# Recognizing a helical face of ribonuclease VapC

The site considered here, on ribonuclease VapC from an unclassified Pyrobaculum, mixes two kinds of chemistry. Leucines, valines and a proline lie among glutamates on several helices and their adjoining loops. A binder must cover nonpolar surface without stripping water from charged groups that it cannot pair.

Target sequence: MLIIDASALAALLMPESGGEEVEKAVKETERVSTLDLAAYEVGNAVWRRVRRGELSMEEGNVVISTLLSLLETFEVFSYREVAADAFKLAVDVGITVYDAAYVVLAKRLDARLLTLDGELLRKFPDVTYAPL

Starting nanobody (VHH): QVQLQESGGGLVQAGGSLRLSCAASGNIDSISLAGWYRQAPGKEREFVAGIVAGITLYADSVKGRFTISRDNAKNTVYLQMNSLKPEDTAVYYCAALDRGTQRLYWGQGTQVTVSS

This is the structural model for those sequences.
Amino acid sequence: MLIIDASALAALLMPESGGEEVEKAVKETERVSTLDLAAYEVGNAVWRRVRRGELSMEEGNVVISTLLSLLETFEVFSYREVAADAFKLAVDVGITVYDAAYVVLAKRLDARLLTLDGELLRKFPDVTYAPL
Amino acid sequence: QVQLQESGGGLVQAGGSLRLSCAASGNIDSISLAGWYRQAPGKEREFVAGIVAGITLYADSVKGRFTISRDNAKNTVYLQMNSLKPEDTAVYYCAALDRGTQRLYWGQGTQVTVSS
């Protein structure tokens, strides 16, 4: 089982470095899980690209609809599962609560966190799965 | 530069079937995301079906009636459309992400018309 965070999920859906490697990891895994938070984080990443003129509004809508359909195939965990522990970890390690939430989920499920986030890869080498 | 070409559209009676093809050509390195989208007159383009990381995805309106498949050797994506309804009438576009160019590409579209 892999937990996928927003950085890796965005790379499946948009032109981004590391996307081919993330795709391979997902293909080789029977079960992929994430947080409900991922929908908003990836949505915000799409919004930034539209604002920058890197995607049209229509292309942004395409990516969002594909994201939502893809999330229907994953097990999506609620913030309720992780939020309190994520806050504690974020304070202790000096990362965002958003990032800590994925790490907490991976630890609770005894799973690896598929991420492209270099800070998470450095700080949690025993939890993260680096597709690169 | 990658080009996508749809084919297989046409006029069909309700309850009928069509098979769409989307062939990719040009300077292709690898196609990772592939999908079908449709646009009816006066409406926004909407998701129909896709393949992401080997996972097949379907809009609720087409589940059980449409099947997406992919032939990587031919760089071609197919959409088998069964039990067609008049509300499936639209221009169907394929889209694909080419990792080599890091760009999302669109085809020109193929018309599907379902008569009652």

All structures and outcomes here are computed rather than measured, and real binding may differ. Numbering runs sequentially along each chain, not by an antibody scheme, and residues belong to the binder unless assigned to the target. Each mutant is made from the current lead, the best design so far, and compared with it.

## The CDR loops across the site

With L57A/R99N, predicted binding is greatly reduced. In the starting design, L57 of CDR2 lies against target S69 and L70, while R99 of CDR3 meets target G19 and E20 and hydrogen-bonds to the backbone of target A11. Shorter side chains may not reach these partners, but the mutant cannot be placed reliably, and neither edit can be blamed alone.

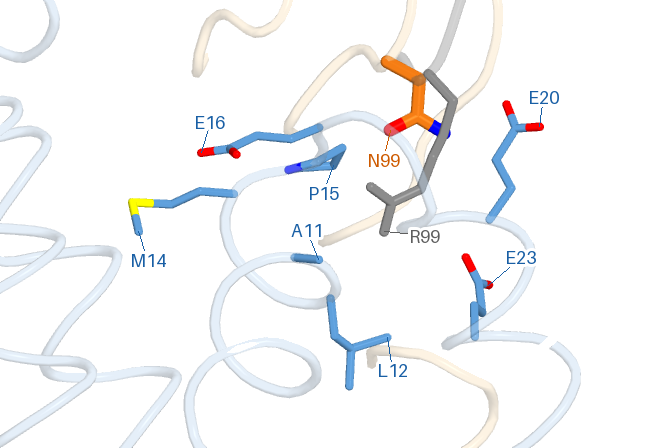
R99N near target A11, P15 and E20, with the old side chain gray, the new one orange and target residues blue. Each close-up shows one of several predicted models, with close polar atoms joined by dashes; only those that persist from model to model count as bonds in the text.

S30P/L97F leaves predicted binding essentially unchanged and is not kept. In CDR3, F97 retains the leucine's contact with target P15 and adds target M14 and V63. In CDR1, P30 gives up a marginal contact with target E20. The wider coverage brings no net benefit in this pairing.

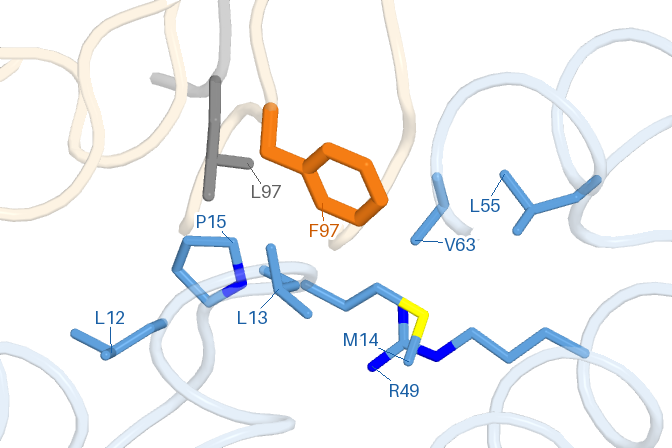
L97F beside target M14, P15 and V63.

The mutant L33K/L57Q is far inferior by the score. The leucines it replaces cover target L13 (from position 33 in CDR1) and target S69 and L70 (from position 57). No dependable model of the new complex emerges, although charged and polar groups are plausibly poor partners for these largely nonpolar patches.

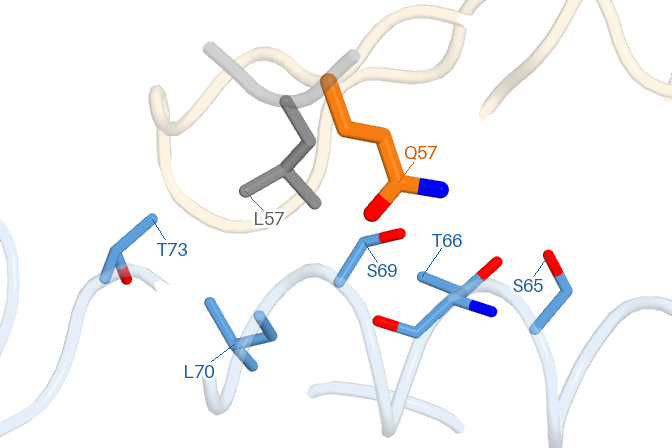
L57Q with target T66, S69 and L70.

Predicted binding is improved by L33P/R99Y, which becomes the current lead. Y99 hydrogen-bonds to the target backbone at L12 instead of A11, keeps target G19 and E20, and also rests against target L12 and E23. A tyrosine can offer both a broad ring and a polar tip to such a mixed surface.

P33 leaves target L13 and only grazes target L12 and E23, while L97 takes up the vacated contact. S32 gains a hydrogen bond to target E23, and R70 approaches the similarly charged target K27. The gain belongs to the two edits jointly.

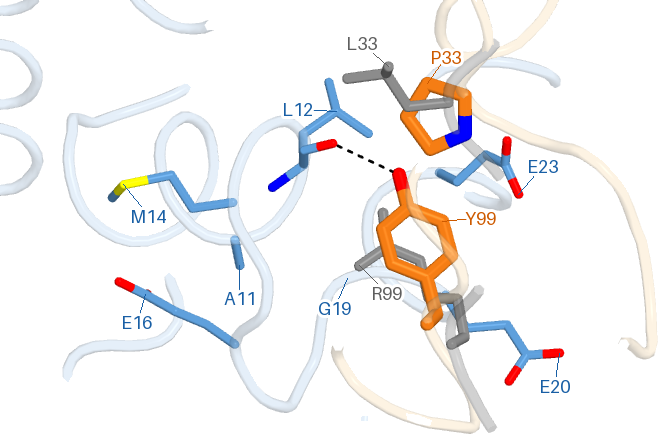
R99Y and L33P near target L12, G19, E20 and E23.

## Around target E23 and the P15 loop

S32G is about level with the current lead by the score and is set aside. Glycine gives up the hydrogen bond to target E23, and Y99 loses its packing against target L12. However, R70 is no longer close to target K27, so relief of repulsion may offset those losses.

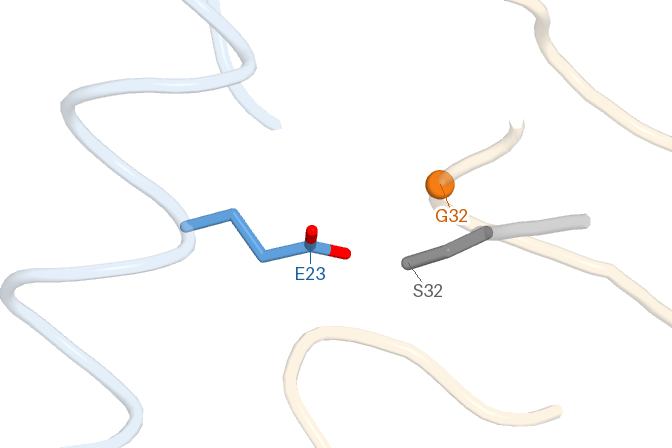
S32G opposite target E23.

L97V reduces predicted binding. Leucine spans target L13, M14 and P15, whereas valine reaches only the proline, and Y99 again loses packing against target L12. Both side chains are hydrophobic, which suggests that reach matters here as well as chemistry.

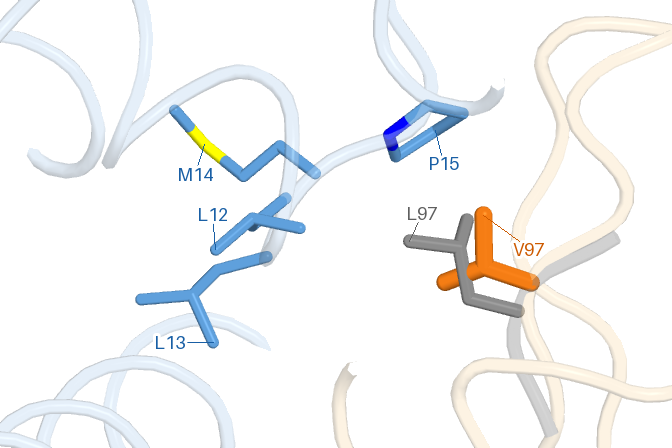
L97V alongside target L13, M14 and P15.

By the score, G54K/Y99G is far inferior. K54 makes fuller contact with target K27 than glycine does, bringing two positive residues together. G99 loses the tyrosine's hydrogen bond and packing, and merely brushes target P15. The binder shifts, and despite new contacts by P33 and I55, the framework loses the Y37 hydrogen bond to target T66 and the packing of R45 and F47 against target E58 and S69. Either edit could contribute.

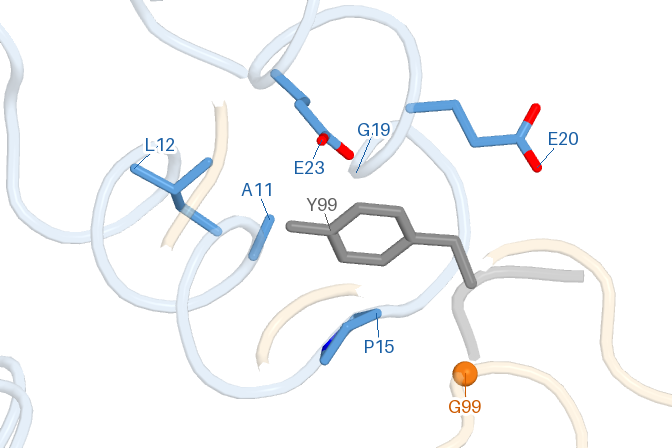
Y99G among target L12, P15, E20 and E23.

## The patch around target V63

T56L/L104F is superior by the score, and both edits are carried forward. Position 56 makes no lasting target contact before or after. In CDR3, L104 meets only target E59, whereas F104 lies among target P15, L55, E59 and V63, bridging loop and helix. W106 loses a hydrogen bond to target E59. The ring's broader packing is a plausible source of the gain, but an indirect effect of L56 cannot be excluded.

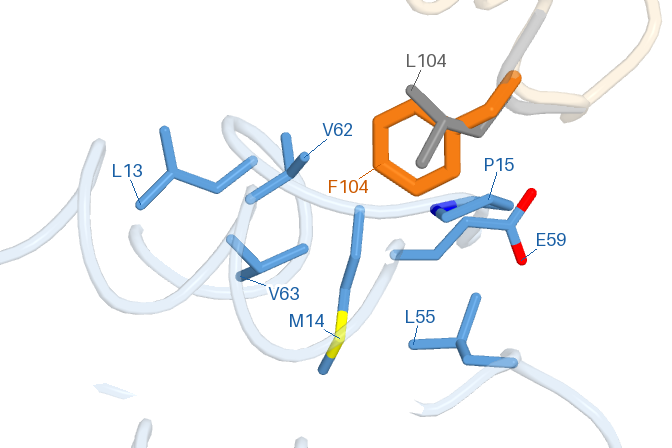
L104F with target P15, L55, E59 and V63.

## The surface from target L12 to K27

Predicted binding is sharply reduced in S32H/V52W. H32 still touches target E23 but lacks the serine's hydrogen bond. In CDR2, V52 sits against target L12 and L13, while W52 meets target L13 and T66, and L97 loses target L13. The bulky indole may crowd this region, though its effect is not separated from that of the histidine.

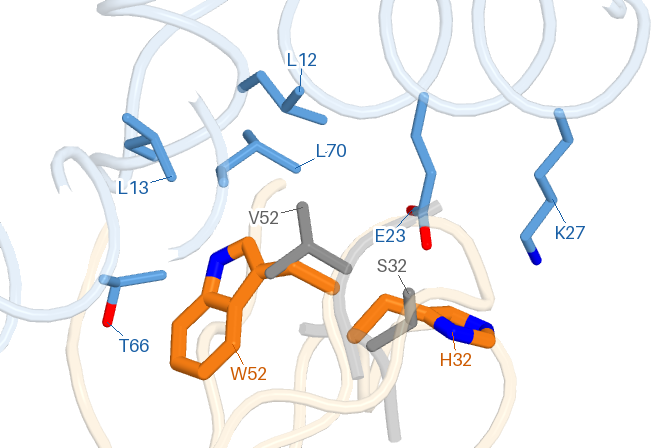
V52W and S32H near target L12, L13, E23 and T66.

Y99T alone is far inferior by the score. Threonine touches target P15 but gives up the backbone hydrogen bond and the packing across target L12, G19, E20 and E23. S32 also loses its bond to target E23, and L97 its contact with target L13. New hydrogen bonds from Q102 to target P15 and R49 do not compensate. This edit isolates the importance of Y99, probably for its reach and ring surface.

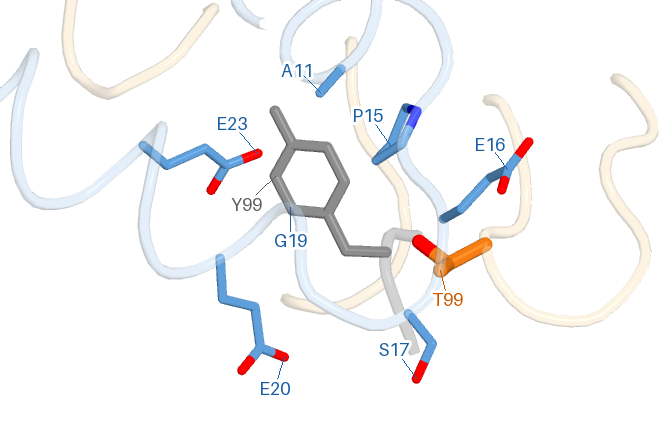
Y99T beside target P15, G19, E20 and E23.

A53Q greatly reduces predicted binding. The alanine's methyl group in CDR2 nestles against target E23 and V26. Glutamine may be too large for that space, but the mutant's placement is too uncertain to show a clash.

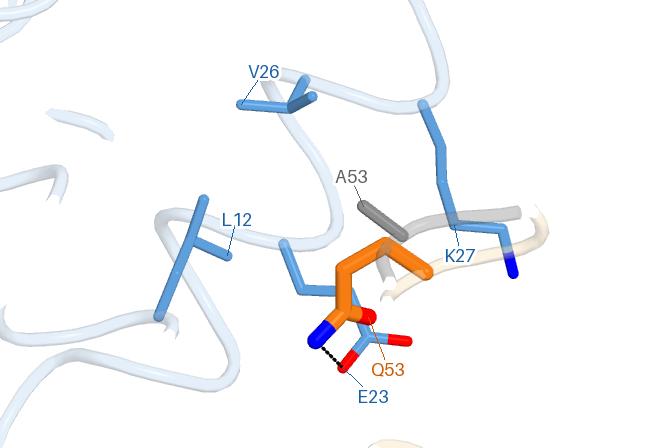
A53Q facing target E23, V26 and K27.

S32G, now made in a lead that carries T56L/L104F, improves predicted binding and is kept. As before, the hydrogen bond to target E23 disappears, along with the close approach of R70 to target K27. This time Y99 keeps its packing against target L12. That difference may let the relief of repulsion show as a gain where the same edit was earlier neutral.

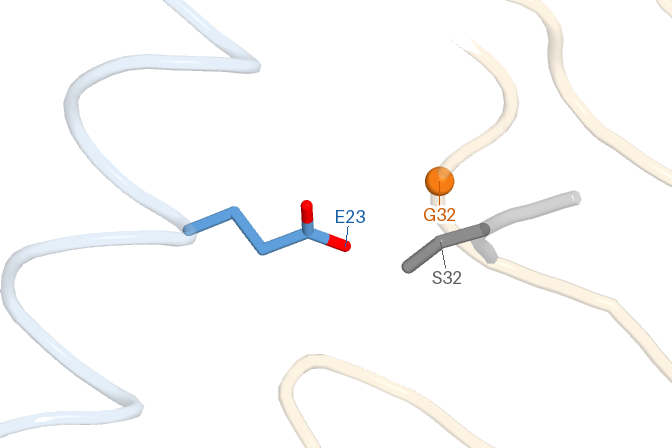
S32G next to target E23.

## The hydrophobic contacts of CDR2 and CDR3

L57A is inferior by the score. Alanine retains target S69 but no longer reaches target L70. Although V52 picks up that residue, it apparently does not replace the contact between the two leucines.

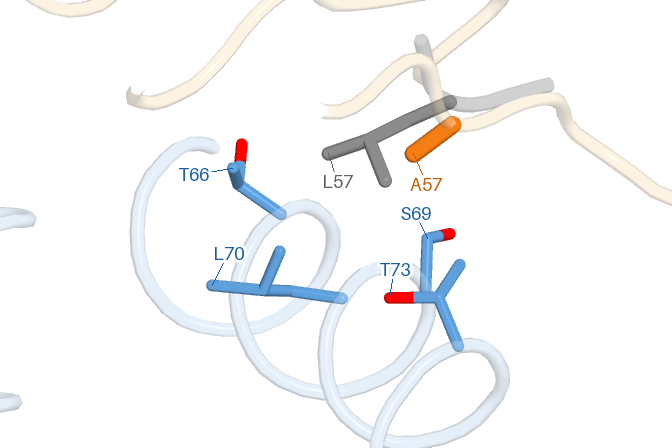
L57A against target S69 and L70.

With L97F alone, predicted binding is greatly reduced. The ring keeps target M14 and P15 but loses target L13, and F104 parts from target E59. The earlier neutral result came with S30P, in a design where L33 covered target L13 and position 104 was leucine. The current lead may depend more on L97, or leave less room for another ring.

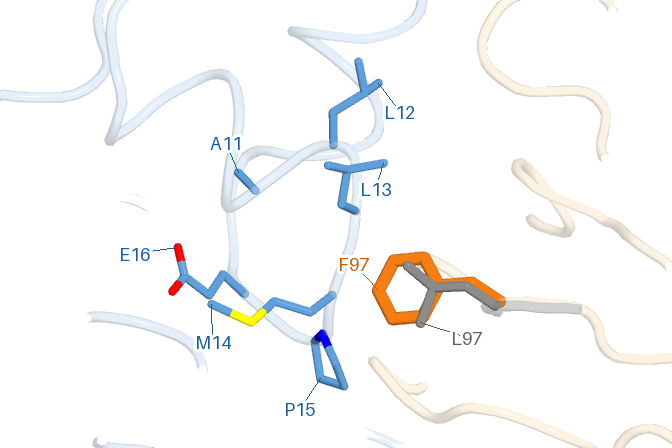
L97F near target L13, M14 and P15.

F104K is far inferior by the score. In place of the ring's contacts with target P15, L55, E59 and V63, lysine only skims target P15 and V62, and V52 loses target L13. No salt bridge to target E59 appears, so nonpolar coverage seems more useful here than an opposite charge.

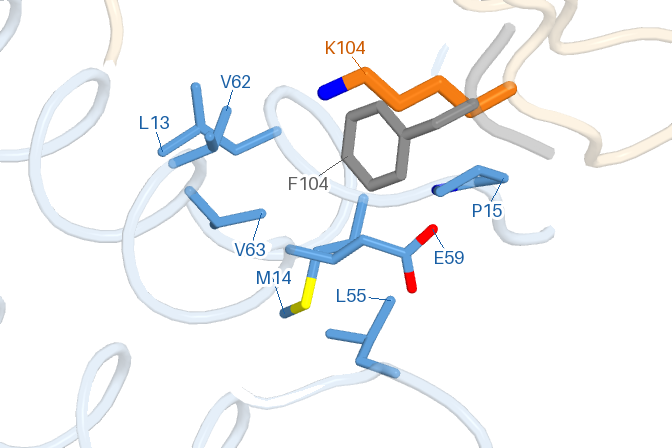
F104K among target P15, L55, E59, V62 and V63.

Predicted binding is also much reduced by G54F/L97F. F54 turns a glancing contact with target K27 into a fuller one, while F97 again misses target L13. Y99 loses its hydrogen bond to target L12, and gains elsewhere, including a bond from S30 to target E20, fall short. Because L97F alone is already costly, this mutant says little about G54F.

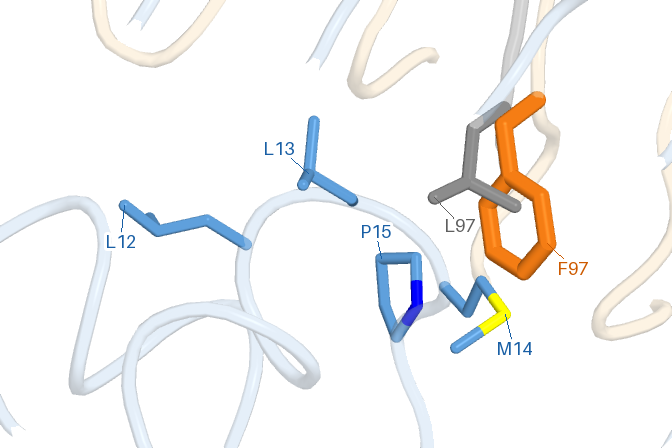
L97F with target L12, L13, M14 and P15.

## Beside target V26 and E16

A53P/Q102Y is far inferior by the score. In the current lead, A53 meets target E23 and V26, while Q102 of CDR3 lies along target P15 and E16 and hydrogen-bonds to the latter's backbone. Proline could distort CDR2 and tyrosine could forfeit that bond, but without a trustworthy structure the cause is unresolved.

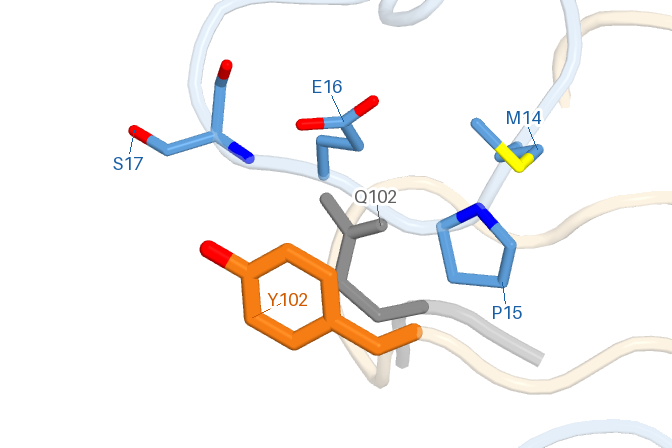
Q102Y beside target P15, E16 and S17.

## The interface as a whole

The best design overall carries S32G/L33P/T56L/R99Y/L104F. It is far superior to the starting design by the score, and its interface is predicted with confidence.

Final sequence: QVQLQESGGGLVQAGGSLRLSCAASGNIDSIGPAGWYRQAPGKEREFVAGIVAGILLYADSVKGRFTISRDNAKNTVYLQMNSLKPEDTAVYYCAALDYGTQRFYWGQGTQVTVSS

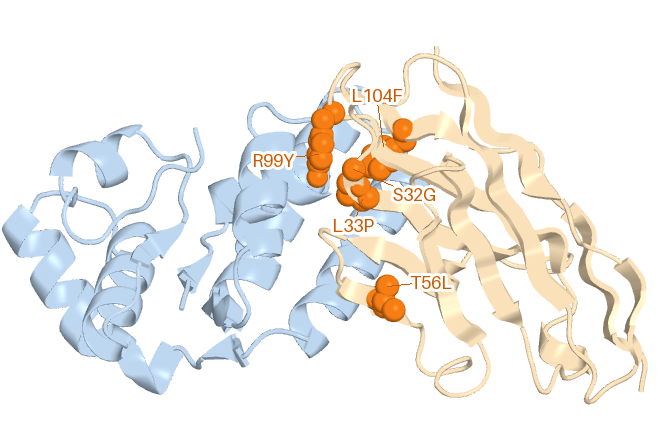
The final complex, with the target pale blue, the binder pale orange and side chains that differ from the start as orange spheres.

The predictions favor a CDR3 that fits closely around the target's P15 loop. Tyrosine at 99 combines packing with a backbone hydrogen bond, leucine at 97 spans target L13 to P15, and phenylalanine at 104 links that loop to target V63. In CDR2 they favor a small alanine at 53 and a leucine at 57 that reaches target L70. Glycine at 32 helps in the final context, despite costing a hydrogen bond.

V52 and Q102 also make contacts, though both are varied only in paired edits. The framework contributes through Y37, F47 and W106, with salt bridges from R45 to target E58 and from K63 to target E72, none of them tested by an edit.

The predictions disfavor small residues at 99, valine or phenylalanine at 97 in the developed interface, lysine at 104, glutamine at 53 and truncation at 57. Acidic as this site is, the modelled preference at these positions is for well-sized nonpolar and aromatic side chains, and a nearby glutamate is not reason enough to add a positive charge.